Q: A methionine on the target, bacterial dihydrofolate reductase, nestles among the hydrophobic side chains of an 80-residue minibinder.

Target: MAKKTILYIAMSQDGFISGENDNLDFLNEYQVEGEDYGYANFISSIDFIVVGRKTYEKVLAMGYPYHNNKKVFVITRNSKESKNENLTFYNGNIKTLICQLKDSTNKHIYCDGGAELASYMLKSNLIDRLILSVIPLKLHKGTLLFENGLAPNAFELRKKEEYKSGLIQYCYELNI

Starting binder: MSEEEKNYEALLKLLEEIKDLDGKEAEKAYLEFVKELRERGQEMSDRTFAAAVKFFRKYPKKGFSFISYAMAYLRSRGIL

The predicted pose of the binder on its target:
Amino acid sequence: MAKKTILYIAMSQDGFISGENDNLDFLNEYQVEGEDYGYANFISSIDFIVVGRKTYEKVLAMGYPYHNNKKVFVITRNSKESKNENLTFYNGNIKTLICQLKDSTNKHIYCDGGAELASYMLKSNLIDRLILSVIPLKLHKGTLLFENGLAPNAFELRKKEEYKSGLIQYCYELNI
Amino acid sequence: MSEEEKNYEALLKLLEEIKDLDGKEAEKAYLEFVKELRERGQEMSDRTFAAAVKFFRKYPKKGFSFISYAMAYLRSRGIL
């Protein structure tokens, strides 16, 4: 079975994954009781999380118990030893890490952003599957995931799912 | 009483104290609680985090911008 590195992310209709100053408030309007937009199934397929340092620190500061049952690799230039067996600060080559993680699991790898890490991995062809949740509003300003707001031509659309909230989820596979 | 039980009860007390603050002030108080807990070398348990998420879900939206992902995480662990 081919293991995948998956970017699971939400964006505005005009392609922004965050507003100014990494603001994520636009996501709150699409919280619907009992609806997780497929996240539980997605996260059950994941053994490893790869995340940028700034995103990791923000999530951890909110009290999110991020690494309780998944191994987390924080991409940072300032590596330090971790006492948590499920947490590694990684200051090496990201492609090497991805290859090593794929060799050590029967499940998938989750790129949890931030924008800088996600953009790097997309440009480096390290994202095999893209699960995009598109929020039906325009932000006009913020951080773009793609230069023109659209998935690169190298990605082939495999599935589209519309939700009652107006959110549309697209699943793309890298076509190589 | 375990440290986890003490932290859980401390969070519930904090939530009662801040329930009438606006969302930004309430979030700031919560973030300080988490910071102090981490400075003691401790982590939020799943149920303690779930209590915070349930509380902030009821607030006007500003300030706790990944509630939906936190809810999905807790459901995937069987907590919610």
């Amino acid at each position: 079975m081919a293991k995948k590195t998956i970017l699971y992310i939400a964006m505005s209709q005009d392609g922004f994954i965050s507003g100014e100053n990494d603001n994520l408030d636009f996501l709150n309007e699409y919280q619907v009781e009992g609806e997780d937009y497929g996240y539980a199934n997605f996260i059950s397929s994941i053994d490893f999380i790869v995340v940028g340092r700034k995103t990791y620190e923000k999530v951890l500061a909110m009290g999110y118990p991020y690494h309780n049952n998944k191994k987390v690799f924080v991409i940072t230039r300032n590596s330090k030893e971790s006492k948590n067996e499920n947490l590694t600060f990684y200051n090496g080559n990201i492609k090497t890490l991805i290859c090593q993680l794929k060799d050590s699991t029967n499940k998938h790898i989750y790129c949890d952003g931030g924008a800088e890490l996600a953009s790097y991995m997309l440009k480096s062809n390290l994202i095999d599957r893209l699960i995009l949740s598109v929020i039906p509003l325009k932000l006009h300003k913020g951080t773009l995931l793609f230069e023109n707001g659209l998935a690169p031509n190298a990605f082939e659309l495999r599935k589209k799912e519309e939700y009652k909230s107006g959110l549309i989820q697209y699943c793309y596979e890298l076509n190589i | 009483m375990s440290e986890e039980e003490k932290n859980y009860e401390a969070l519930l007390k904090l939530l009662e104290e801040i329930k009438d603050l606006d969302g930004k002030e309430a979030e700031k108080a919560y973030l300080e609680f988490v910071k102090e807990l981490r400075e003691r070398g401790q982590e939020m348990s799943d149920r303690t985090f779930a209590a915070a998420v349930k509380f902030f879900r009821k607030y006007p939206k500003k300030g706790f911008s990944f509630i939906s992902y936190a809810m999905a995480y807790l459901r995937s662990r069987g907590i919610l």

How are edits to this binder judged?

A: Each trial is compared with the parent sequence, the best design so far. All structures and outcomes here are computed, and none is measured in an assay. That methionine is target M62; residues not marked as the target's are the binder's.

Q: The first trial is E43I, F49A and F64L. F49 rests on target G63, Y64 and P65, while the others only graze the target. True or false: these edits weaken binding.

A: True, predicted binding is far weaker, with no reliable pose. Alanine probably leaves that target loop uncovered, though the edits aren't tested separately.

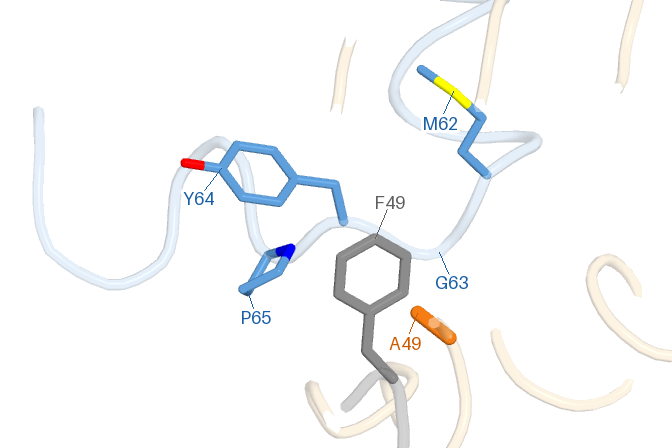
F49A beside target M62, G63, Y64 and P65, with the old side chain gray, the new orange and target residues blue. Throughout, dashed lines are the polar contacts of just the one model drawn; only those that persist from model to model count as bonds in the text.

Q: Rate K28E, A72D and R77K as positive, negative or null for affinity. K28 has no steady partner, A72 touches target Y39, and R77 hydrogen-bonds to target N69.

A: Null, most likely, as modelled. The pose shifts, and K77 forms a salt bridge with target D112. D72 lands near target D25, where repulsion may cancel that gain.

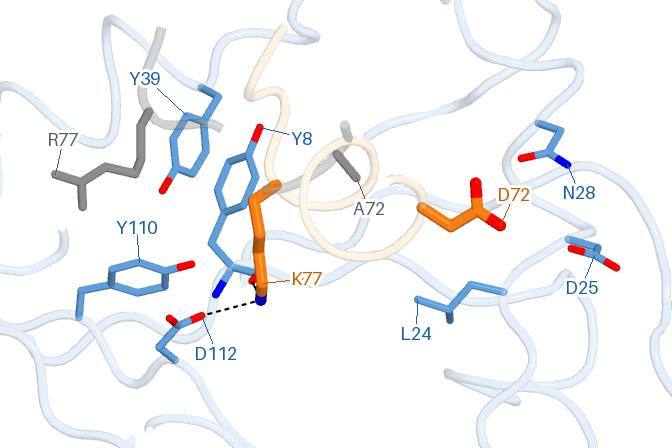
R77K and A72D with target Y8, L24, D25, Y39 and D112.

Q: Assume E27D, F49G and A72L are introduced. E27 lacks a stable contact, F49 covers the loop around target Y64, and A72 meets target Y39. Is binding predicted to drop?

A: Yes, steeply, and no convincing pose emerges. Stripping F49 is again a suspect, and glycine may also destabilize helix 3.

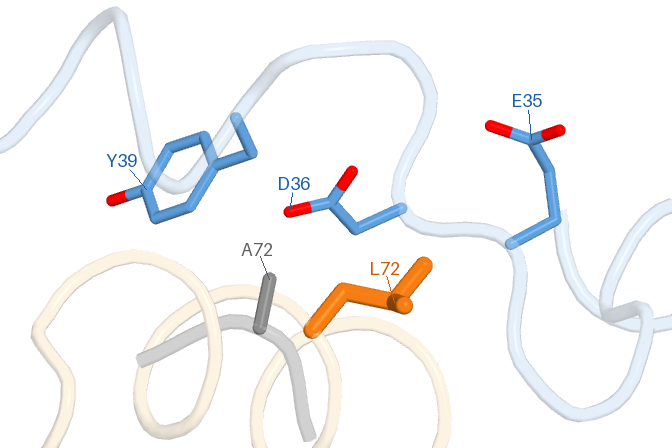
A72L near target E35, D36 and Y39.

Q: R38 lies against target L60, and A72 against target Y39. In which direction do R38K and A72D push binding?

A: Downward, in the prediction. The binder's placement is uncertain, so contacts can't explain why.

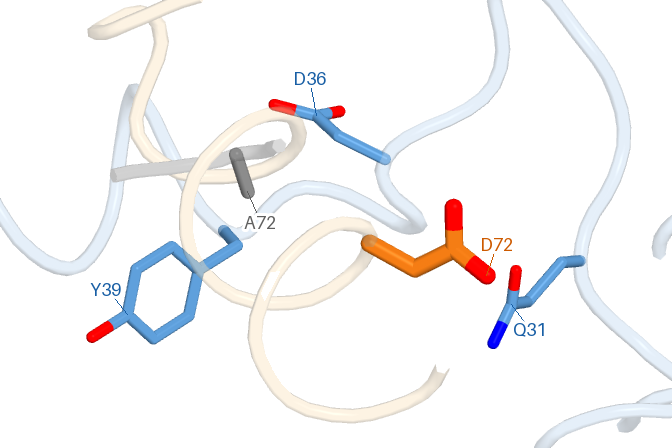
A72D near target Q31, D36 and Y39.

Q: In helix 4, S65 touches target L24, A70 grazes target Y64, and A72 meets target Y39. Sort the trio S65V, A70G and A72D: stronger binder, weaker binder or no change.

A: A stronger predicted binder, which becomes the parent sequence. V65 reaches target L24 and M62, and D72 stays on target Y39. Elsewhere, E43 hydrogen-bonds to target N84, and K61 to the backbone of target Q31. Valine plausibly suits its greasy neighbours better than serine, but its share isn't isolated.

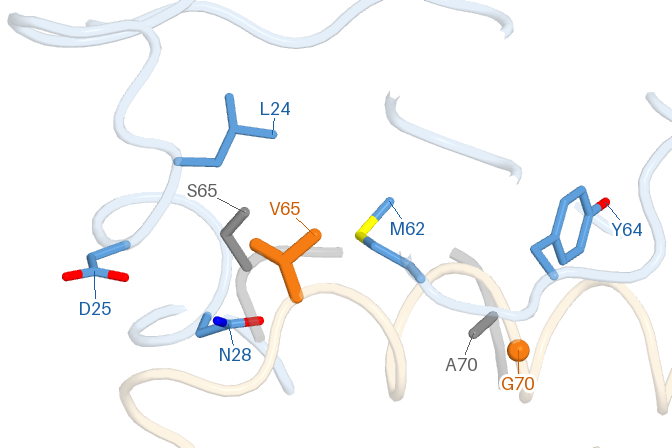
S65V and A70G with target L24, M62 and Y64.

Q: Y73 leans on target Y64 and P65, and R77 on target N69. Say what Y73R and R77K do to the interaction.

A: They are predicted to loosen it. Neither new side chain holds a contact, and the E43 and K61 hydrogen bonds disappear. Flexible arginine may be a poor substitute for a ring against this loop.

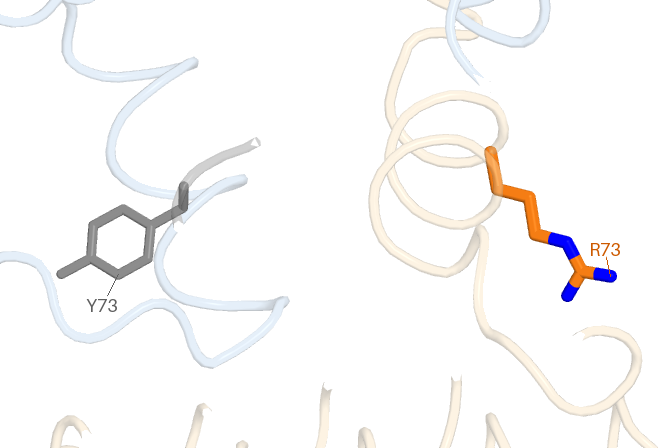
Y73R, with no target residue close enough to draw.

Q: D46 hydrogen-bonds to target N68, F66 touches target M62, and Y69 touches target Y64. True or false: D46F, F66Y and Y69F make a weaker binder.

A: True, by prediction. In a shifted pose, F46 lies on target Y64, P65 and N68, and binder Y66 adds target K58, but F69 disengages. Lost hydrogen bonds from positions 43, 46 and 61 may outweigh the new packing.

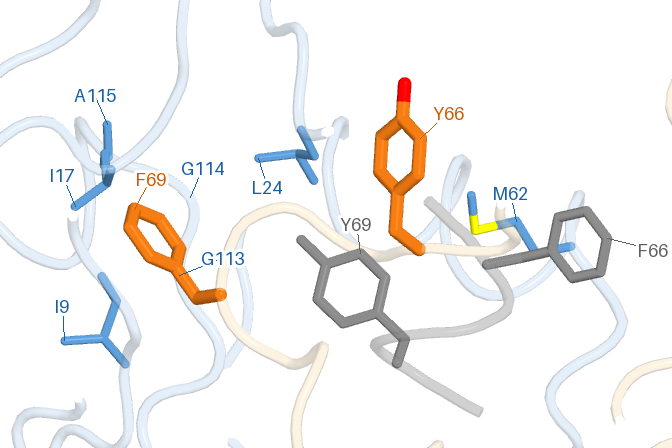
Y69F and F66Y with target I9, I17, L24 and M62.

Q: V34 sits on target G63, K62 on target E29, and R75 skims target G34 and D36. Are V34T, K62L and R75K positive, negative or null for affinity?

A: Strongly negative, most likely, with no dependable pose predicted. Polar threonine may suit the packing at position 34 poorly, though either companion could be responsible.

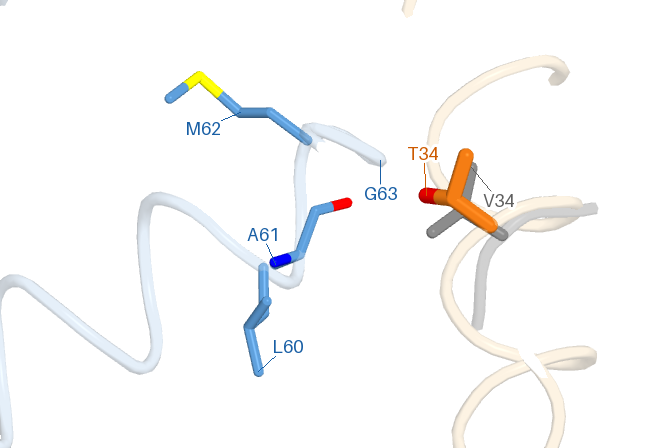
V34T beside target L60, A61, M62 and G63.

Q: Suppose Y30V, E43D and I67A go in. Y30 hydrogen-bonds to the backbone of target M62, E43 contacts target H67 and N84, and I67 has no regular partner. Is binding expected to fall?

A: Yes, sharply, and the binder finds no clear position. Valine cannot supply tyrosine's hydrogen bond, and the shorter aspartate may fall short of target N84.

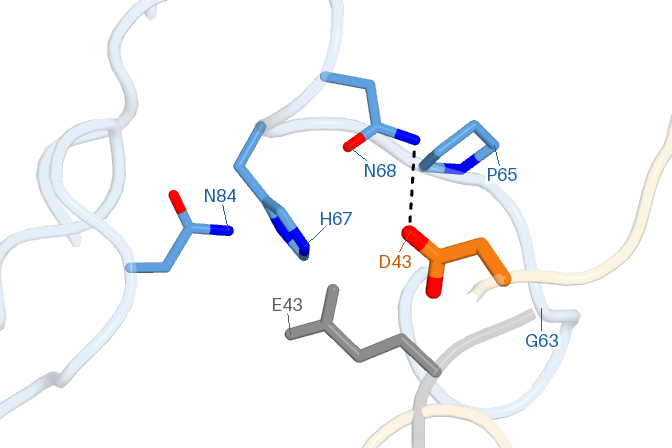
E43D with target H67, N68 and N84.

Q: Which way do E43F, G70A and R75D move binding? E43 contacts target H67 and N84, G70 has no lasting contact, and R75 brushes target G34 and D36.

A: Predicted binding goes down. F43 meets target L60 and H67, and A70 target Y64, but K61 and K62 let go of target Q31 and E29. The added packing apparently can't repay those losses and the missing bond to target N84.

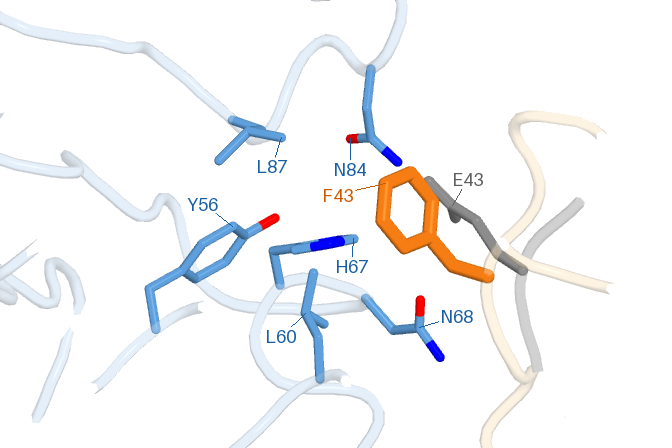
E43F with target L60, H67 and N84.

Q: F49 covers target G63, Y64 and P65, and F66 touches target M62. Where does F49I with F66Y belong: stronger, weaker or unchanged?

A: Stronger, as computed, and both edits join the parent sequence. The pose shifts: I49 keeps target Y64, binder Y66 spans target L24, K58, V59 and M62, and L31 and V34 close on target M62. Better hydrophobic fit seems to outweigh lost hydrogen bonds from E43, D46 and K61. F66Y also appears in a losing trial, so context seems to matter.

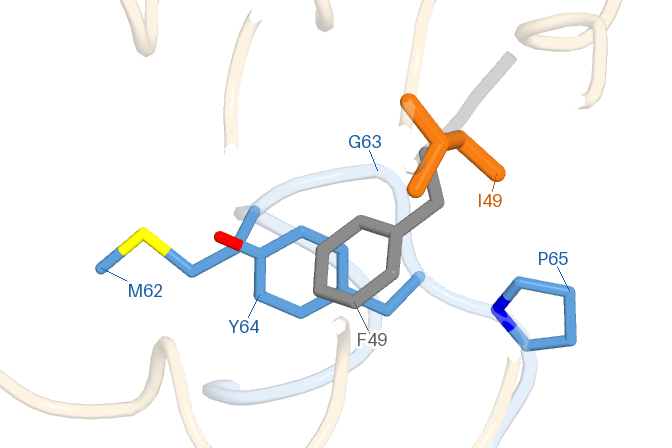
F49I beside target M62, G63, Y64 and P65.

Q: M44 rests on target G63, K24 grazes target N23 and D25, and P60 grazes target N28. What do K24R, M44S and P60A do to the interaction?

A: They loosen it greatly in the prediction, leaving no trustworthy pose. Serine may be too small to replace methionine's packing, and losing proline may slacken a binder loop.

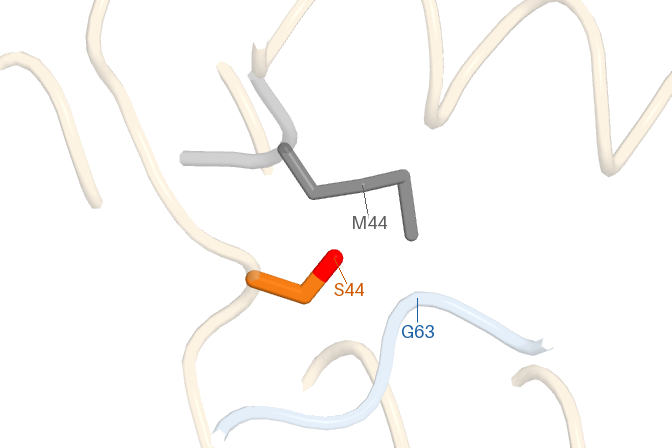
M44S beside target G63.

Q: R38 touches target L60 and hydrogen-bonds to its backbone, I67 skims target Y64, and S68 has no steady partner. True or false: R38K, I67T and S68R weaken binding.

A: False, predicted binding strengthens, and this becomes the parent sequence. K38 keeps the backbone bond, and T67 stays peripheral. R68 lies along target Y39, hydrogen-bonds to target Y110 and forms a salt bridge with target D112, while D72 gains a hydrogen bond to target Y39. Arginine's reach and charge are the likeliest explanation, although S68R is never tried alone.

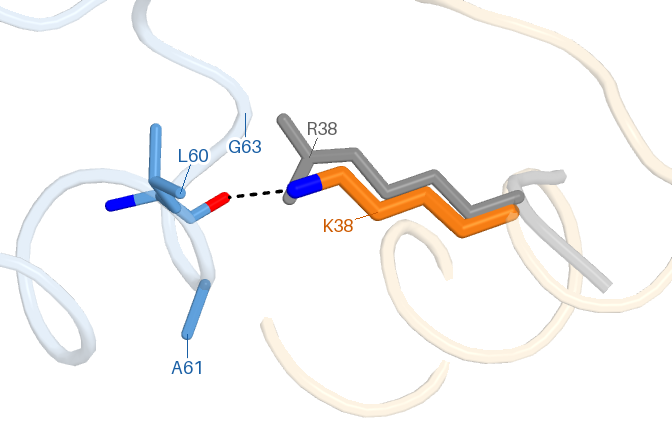
R38K beside target L60, A61 and G63.

Q: R68 engages target Y39, Y110 and D112, while M71 holds no contact. Rate R68F with M71E for affinity: positive, negative or null.

A: Very negative, most likely, and the modelled pose is unreliable. Phenylalanine offers neither a salt bridge nor that hydrogen bond, though E71 could also disturb the binder.

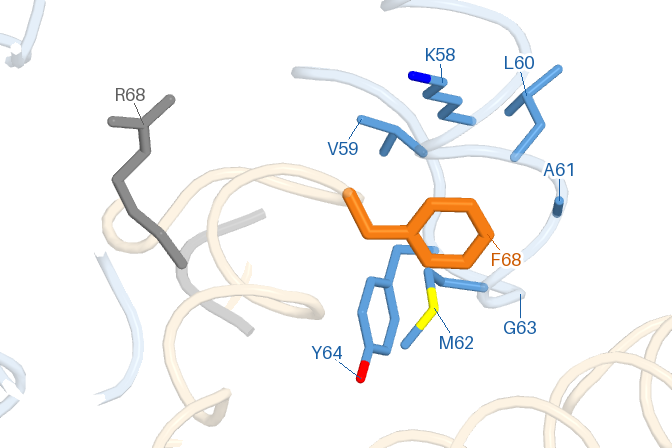
R68F with target K58, V59, M62 and Y64.

Q: Assume Y30F, P60H and K61R are made. Y30 bonds to the backbone of target M62, while P60 and K61 lightly touch the region around target N28. Does predicted binding drop?

A: Yes, by a lot. F30 still touches target M62 but lacks the bonding hydroxyl, and F56 loses that methionine. These losses may outweigh R61's new backbone bond to target N28 and K62's salt bridge with target D25.

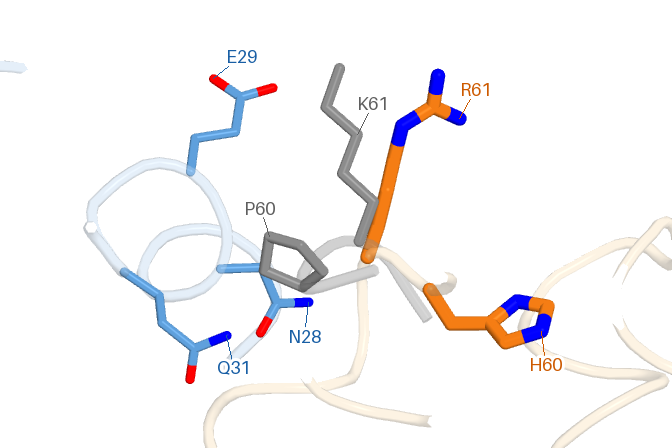
K61R and P60H near target N28, E29 and Q31.

Q: V34 presses on target M62, and D72 hydrogen-bonds to target Y39 and touches target H67. In which direction do V34F and D72A push binding?

A: Far downward, as modelled. F34 moves to target L60 and A61, A72 merely grazes target Y64, and Y30's backbone partner switches from target M62 to target A61. The bulky ring may displace the binder just as alanine removes a polar anchor.

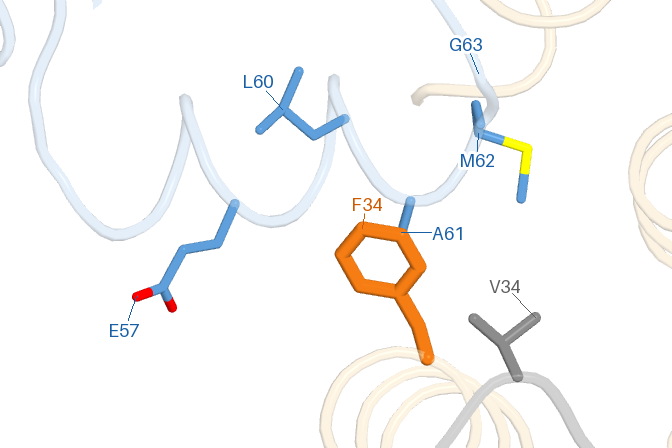
V34F beside target L60, A61 and M62.

Q: V53 touches target Y64, and D72 holds target Y39 and H67. Y69 sits among target V59, Y64, Y66 and H67 and hydrogen-bonds to target D112. Sort V53F, Y69H and D72K together: stronger, weaker or no change.

A: A much weaker predicted binder, without a credible pose. Crowding at 53, a shorter ring at 69 and reversed charge at 72 could each contribute.

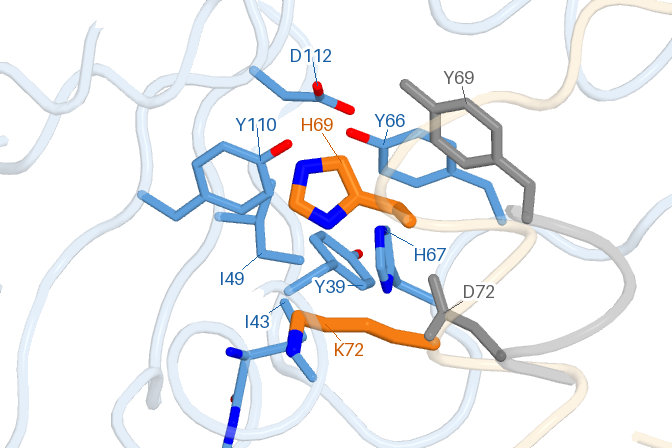
Y69H and D72K with target Y39, Y66, H67 and D112.

Q: Which design is best overall?

A: The one carrying R38K, F49I, S65V, F66Y, I67T, S68R, A70G and A72D. It is predicted to bind far better than the start, with a confidently modelled interface.

Final binder: MSEEEKNYEALLKLLEEIKDLDGKEAEKAYLEFVKELKERGQEMSDRTIAAAVKFFRKYPKKGFVYTRYGMDYLRSRGIL

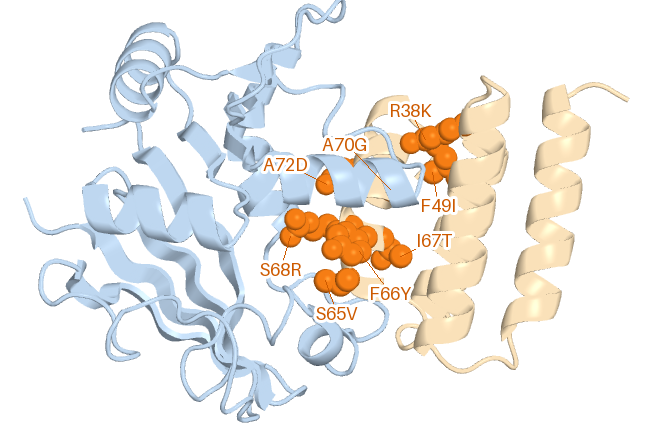
The final complex, with the target pale blue, the binder pale orange and side chains that differ from the start as orange spheres.

Q: What does this target want from a binder?

A: The predictions favor a hydrophobic collar around target M62, formed by Y30, L31, V34, F56 and binder Y66, with Y30's hydroxyl bonded to the target backbone. Alongside, they favor valine at 65 against target L24, M44 on target G63, and a substantial hydrophobe such as isoleucine at 49, which shares target P65 with Y73.

They also favor polar anchors on helix 4: R68 and Y69 reaching target D112, and D72 bonding to target Y39.

They disfavor designs with tiny residues at 44 or 49, threonine or phenylalanine at 34, arginine at 73, or replacements for Y30 and those anchors. Since every trial combines edits, each single-position preference remains an inference.